Scientist: The target is a bacterial AraC/XylS-type helix-turn-helix protein: MPMQHAVIGALPGGKLRRVMAYIQSNLHRELRLAELSAVVHMSPYHFARLFKRATGVSPYRFVVHRRMDASIALLTTSTSSISSIARAVGFKTASHFATTFRRLTGVTPSAYQAGRAGVANSRAATSSARHSA

The starting antibody Fv, numbered sequentially along each chain, is: VH: EVQLQESGPSLVKPSQTLSLTCSVTGDSITSGLWSWIRKFPGNKLEYMGYIASSGKIYYHPSLKSRISITRDTSKNQHYLQLSSVTTEDTATYYCANSKLEYWGEGTLVTVSA VL: DIVLTQSPATLSVTPGDSVSLSCRASQSDLFSIHWYQQKSHESPRLLIKYSSELESGIPSRFSGSGSGTDFTLSINSVETEDFGMYFCQQGRVRPFTFGGGTKLEIK

How does it sit?

Colleague: The light-chain loops cover the target's helical face around His65, Arg66 and Asp69 and reach Tyr112. Heavy-chain CDR-H2 meets target Thr76, Thr77 and Gln113. All structures and binding outcomes here are computed, not measured.

Scientist: Heavy-chain Ile57 grazes target Gly115, while light-chain Arg94 hydrogen-bonds to the backbone of target Tyr112 and Gly118. What are I57M and R94Y likely to do to binding?

Colleague: Likely nothing, so the starting design remains the parent, our best so far. Tyr94 loses those bonds but lies against target Tyr112, Gly115 and Ala117, perhaps compensating. Met57 stays peripheral.

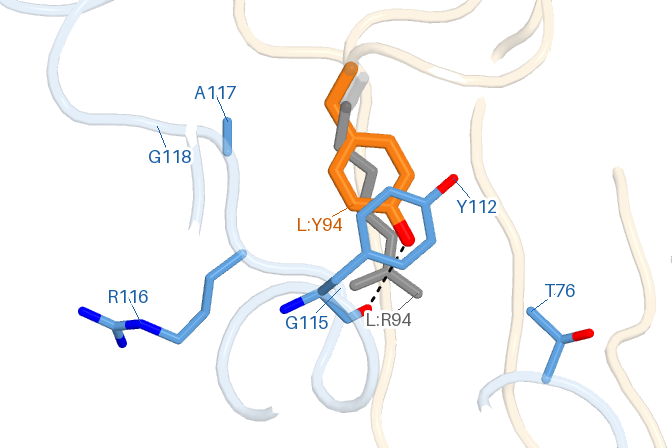
Light-chain R94Y near target Tyr112 and Ala117, with the old side chain gray, the new one orange and target residues blue. In every panel, a dashed line is a polar contact in that particular model; the description keeps to bonds found in a majority of the models.

Scientist: Heavy-chain Tyr50 rests on target Thr76, and light-chain Glu53 salt-bridges target Arg66. Briefly: Y50A plus E53Q, and binding?

Colleague: No predicted effect. Both contacts go, but the pose shifts and heavy-chain Tyr58 takes over at Thr76, possibly offsetting the loss.

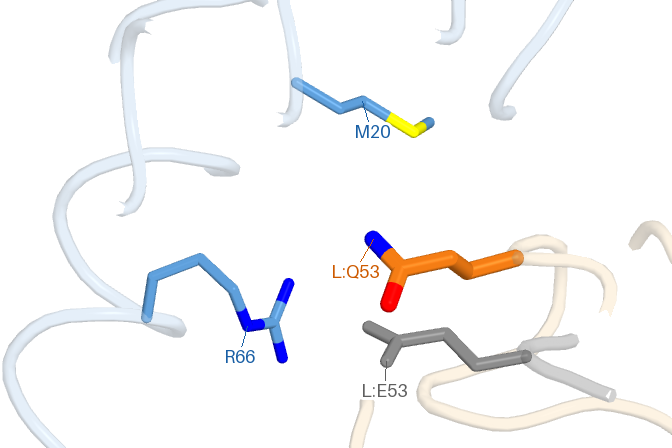
Light-chain E53Q with target Met20 and Arg66.

Scientist: Light-chain Arg92 contacts target His65, Asp69, Ile72, Thr105 and Tyr112; light-chain Arg94 also holds Tyr112. I need a binder at least as good as the parent. Does R92L with R94F clear that bar?

Colleague: No, it is predicted to fall far short. Leu92 keeps only its backbone bond to Tyr112, and Phe94 packs without hydrogen bonding. Losing both arginines' polar contacts together may be too much.

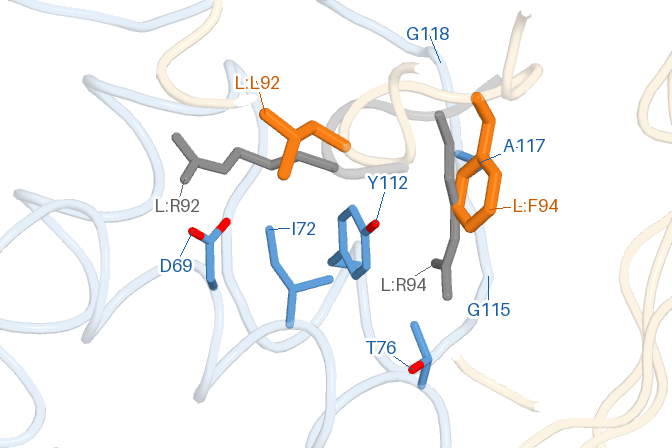
Light-chain R92L and R94F near target Asp69, Ile72 and Tyr112.

Scientist: Light-chain Ser32 hydrogen-bonds to target Asp69. Would S32Y, with heavy-chain Y50W at target Thr76, change binding?

Colleague: Yes, it is modelled as much weaker. Both new rings keep their partners, but the pose moves and light-chain Arg92 loses its bond to target Tyr112. Added bulk may be responsible.

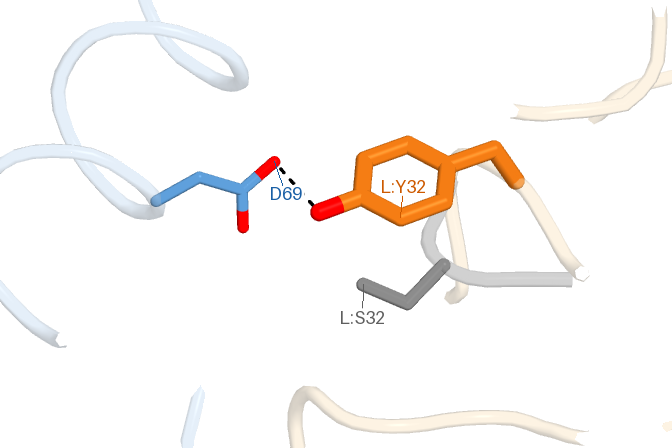
Light-chain S32Y at target Asp69, with the old binder laid onto the new pose.

Scientist: Light-chain Gln27 brushes target Leu104 and Ala120. What should Q27V do alongside heavy-chain Y50K, again at target Thr76?

Colleague: Likely diminish binding. Val27 skims target Ala124, Lys50 hardly reaches Thr76, and light-chain Ser32 releases target Asp69. Flexible lysine may replace the ring poorly.

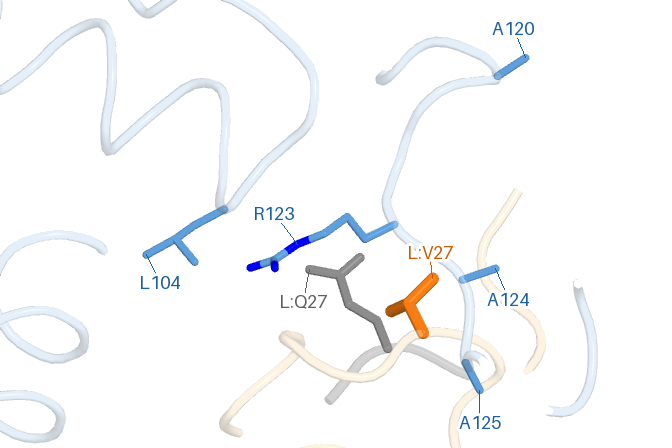
Light-chain Q27V near target Leu104 and Ala124.

Scientist: Heavy-chain Lys56 bonds to the backbone of target Gln113, and light-chain Arg92 salt-bridges target Asp69. K56R plus R92M, and binding?

Colleague: A predicted improvement, making this candidate the parent. Arg56 keeps the bond and adds packing on Gln113. Met92 gives up the salt bridge but retains target Ile72 and Tyr112, while light-chain Ser52, Ser65 and Gly66 gain target Thr55. Methionine plausibly suits the greasy Ile72, though neither edit can be credited alone.

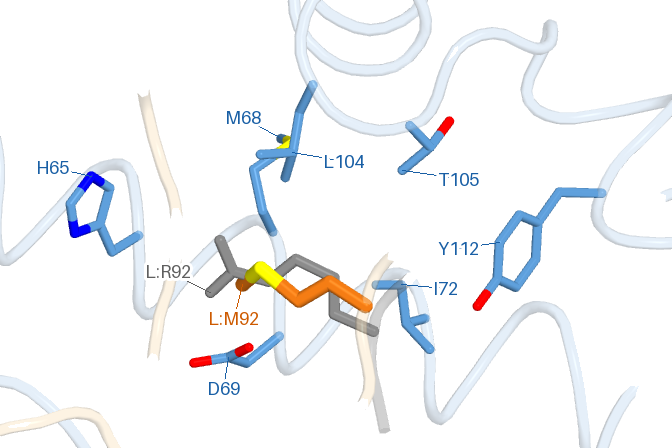
Light-chain R92M among target His65, Asp69, Ile72 and Tyr112.

Scientist: Light-chain Asp29 now grazes target Arg103, and light-chain Glu53 touches target Met20 and Arg66. Does D29Y with E53K at least match the parent?

Colleague: No, it is expected to fall short. Both new side chains make only glancing contact. The salt bridge goes, and Lys53 may be repelled by Arg66.

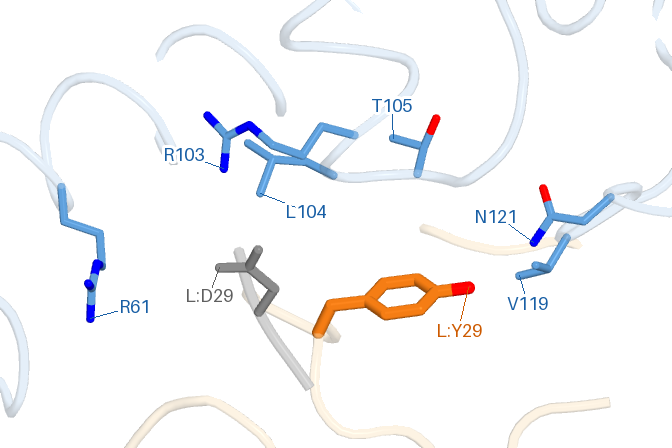
Light-chain D29Y near target Arg103, Leu104 and Asn121.

Scientist: Light-chain Leu54 skims target Arg17. Would L54V, with heavy-chain Y50D at target Thr76, bind any differently?

Colleague: Yes, more weakly in the prediction. Neither shorter side chain holds the target, and light-chain Arg94 lets go of target Tyr112. Lost packing probably contributes.

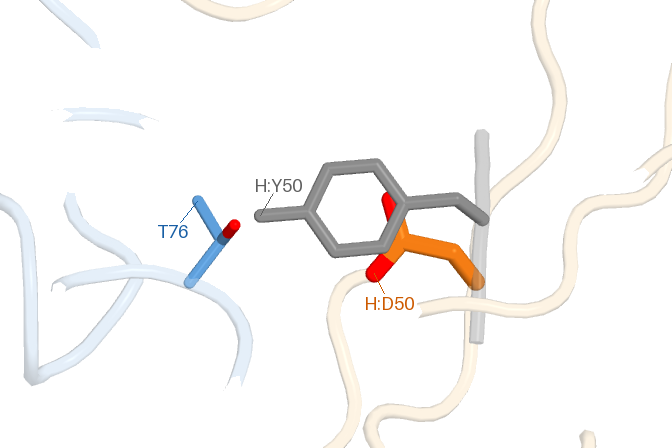
Heavy-chain Y50D beside target Thr76.

Scientist: Heavy-chain Tyr58 grazes target Gly115, and heavy-chain Tyr50 still covers target Thr76. What are Y50G and Y58A likely to do?

Colleague: Likely reduce binding. Gly50 loses contact and Ala58 stays marginal. Heavy-chain Leu33 reaches Thr76, but Tyr58 can no longer stand in as it did with Y50A, which may explain the difference.

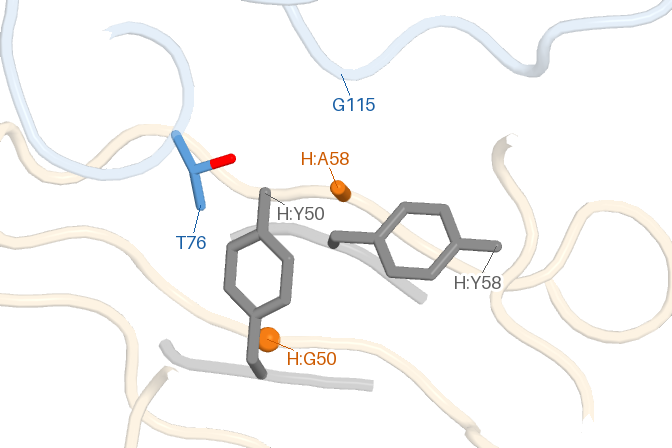
Heavy-chain Y50G and Y58A with target Thr76 and Gly115.

Scientist: Light-chain Arg94 bonds to the backbone of target Tyr112, Arg116 and Gly118; neighbouring Pro95 brushes target Ala117. Briefly: R94L plus P95M?

Colleague: A large predicted impairment, with no reliable pose to inspect. Leucine's side chain cannot hydrogen-bond, and removing proline may loosen the loop.

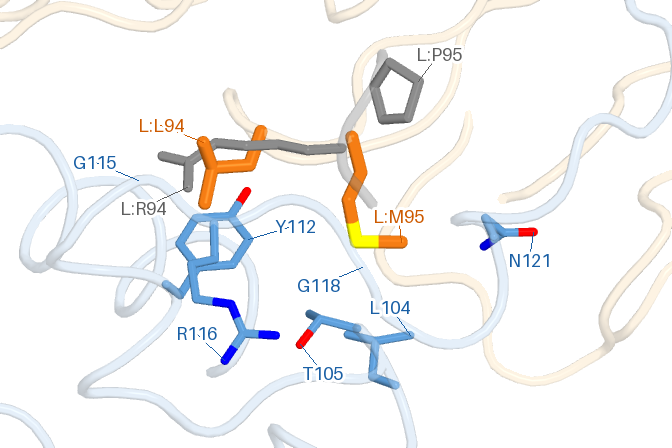
Light-chain R94L and P95M laid onto the parent's pose near target Tyr112 and Arg116.

Scientist: Heavy-chain Ser54 lightly touches target Thr76 and Thr77, as light-chain Gln27 does target Leu104. Does S54Q with Q27S clear the bar?

Colleague: Yes, it matches the parent in the prediction, without replacing it. Gln54 brushes target Thr79 and Ser27 has no lasting contact. Both positions seem peripheral.

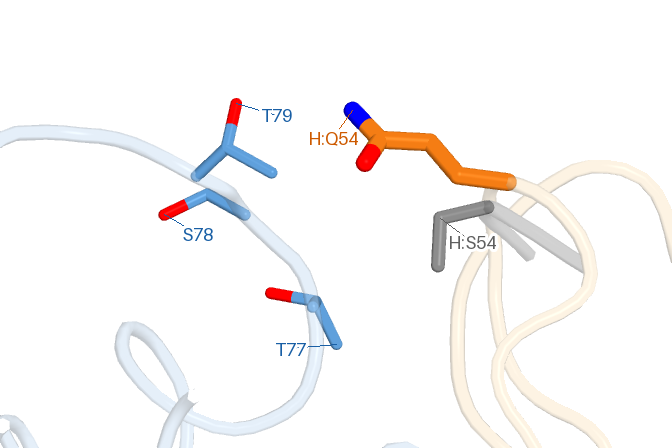
Heavy-chain S54Q near target Thr77 and Thr79, with the old binder laid onto the new pose.

Scientist: Heavy-chain Leu100 has no stable target contact, and light-chain Val93 sits on target Thr105. Would L100A with V93L change binding?

Colleague: Yes, it is predicted to be stronger, and this becomes the parent. Leu93 keeps Thr105, while Ala100 stays off the target. As the pose shifts, light-chain Phe31 gains target Ile72 and Thr105, and heavy-chain Leu33 gains target Thr76. The benefit may be indirect, through better seating.

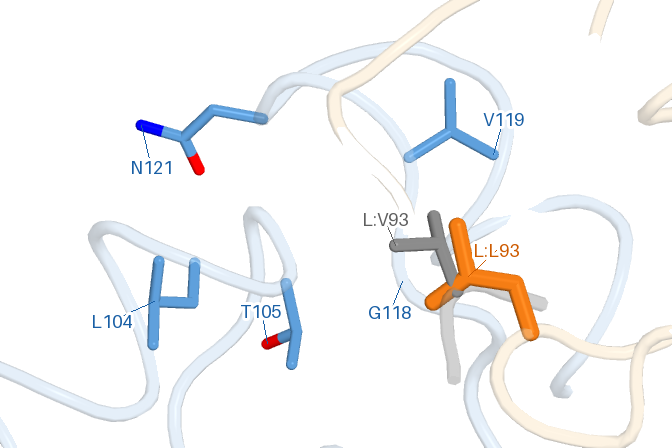
Light-chain V93L near target Leu104 and Thr105.

Scientist: Heavy-chain Arg56 holds target Gln113, while heavy-chain Tyr59 makes no regular contact. What should R56H and Y59E do?

Colleague: Likely weaken binding. Neither new residue engages the target. Histidine may be too short to reach Gln113.

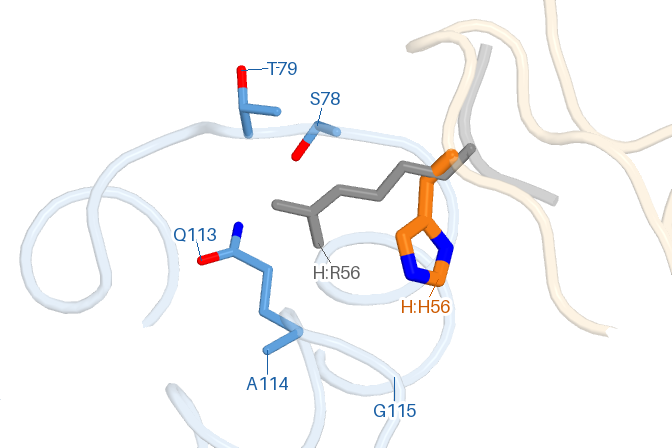
Heavy-chain R56H near target Ser78 and Gln113.

Scientist: Light-chain Asp29 skims target Leu104, and light-chain Ser32 bonds to target Asp69. D29S plus S32G, and binding?

Colleague: Greatly impaired in the model, which finds no trustworthy pose. Glycine lacks the hydroxyl for Asp69 and may make the loop floppier, though D29S could contribute.

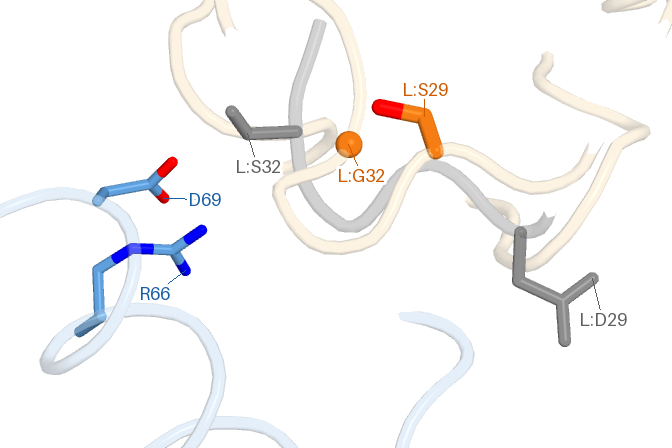
Light-chain D29S and S32G laid onto the parent's pose near target Arg66 and Asp69.

Scientist: Light-chain Phe96 grazes target Tyr112. Does F96Y, with heavy-chain R56Q at target Gln113, keep up with the parent?

Colleague: No, it is predicted to fall far behind. Tyr96 gains a hydrogen bond to Tyr112, but Gln56 moves to target Arg116, and heavy-chain Leu33 and Tyr50 leave target Thr76. The new bond apparently cannot repay that displacement.

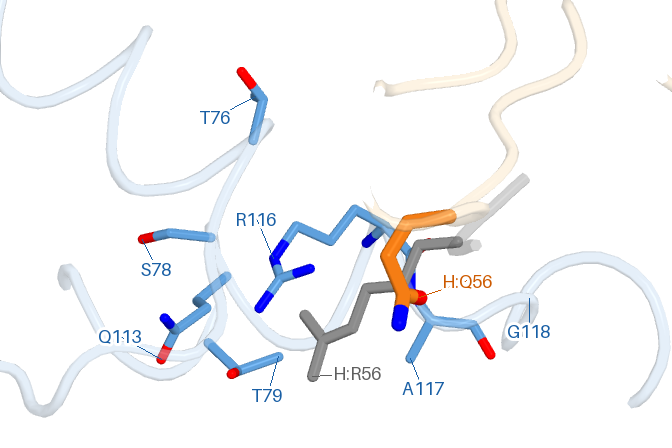
Heavy-chain R56Q near target Gln113 and Arg116.

Scientist: Would heavy-chain Y59L, at a position off the target, and light-chain S32Q, at target Asp69, bind differently?

Colleague: Yes, far more weakly by prediction. Leu59 brushes target Ala120 and Gln32 still bonds to Asp69, yet light-chain contacts with target Thr55 and Thr105 rearrange or vanish. As with tyrosine, a longer donor may disturb the fit.

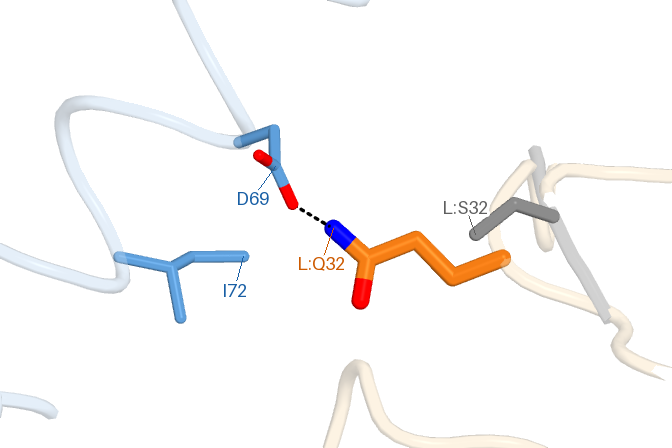
Light-chain S32Q near target Asp69 and Ile72, with the old binder laid onto the new pose.

Scientist: Light-chain Glu53 lies against target Met20. What is E53L likely to do with heavy-chain R56S at target Gln113?

Colleague: Likely diminish binding. Leu53 keeps Met20, but Ser56 loses Gln113 and light-chain Met92 slips off target Ile72. Again, reach at heavy-chain position 56 seems important.

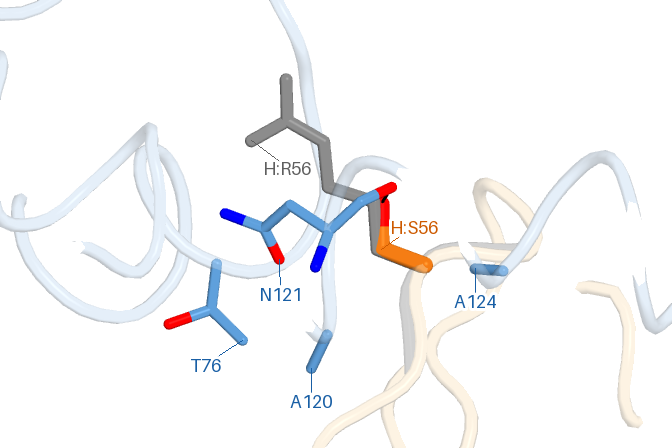
Heavy-chain R56S near target Thr76, with the old binder laid onto the new pose.

Scientist: Which design comes out best?

Colleague: The one carrying heavy-chain K56R and L100A with light-chain R92M and V93L. It has a confident modelled interface and is predicted to bind far better than the start: VH: EVQLQESGPSLVKPSQTLSLTCSVTGDSITSGLWSWIRKFPGNKLEYMGYIASSGRIYYHPSLKSRISITRDTSKNQHYLQLSSVTTEDTATYYCANSKAEYWGEGTLVTVSA VL: DIVLTQSPATLSVTPGDSVSLSCRASQSDLFSIHWYQQKSHESPRLLIKYSSELESGIPSRFSGSGSGTDFTLSINSVETEDFGMYFCQQGMLRPFTFGGGTKLEIK

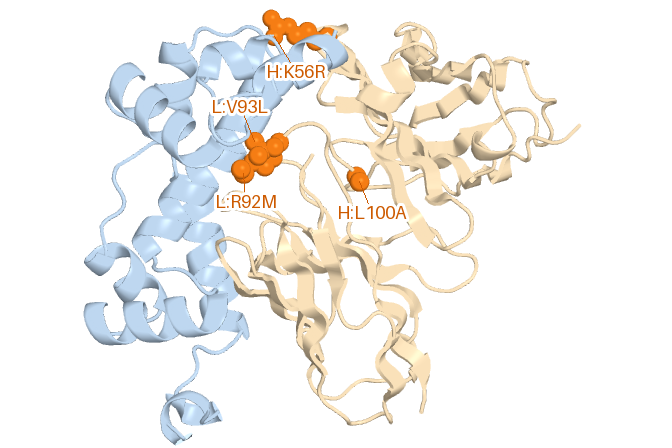
The final complex, with the target pale blue, the binder pale orange and changed side chains as orange spheres.

Scientist: So what does this target want?

Colleague: The predictions favor hydrophobic light-chain Phe31, Met92 and Leu93 over the target's Ile72 and Thr105 patch, with small, polar light-chain Ser32 at target Asp69. They favor long hydrogen-bond donors for exposed target backbone: heavy-chain Arg56 at Gln113 and light-chain Arg94 at Tyr112, although tyrosine was tolerated at the latter. Target Thr76 suits aromatic cover from heavy-chain Tyr50, or Tyr58 in its absence.

They disfavor enlarging or removing the light-chain Ser32 side chain, shortening heavy-chain Arg56, stripping both heavy-chain tyrosines, and placing positive charge near target Arg66. Every candidate pairs two edits, so these single-position preferences remain inferences.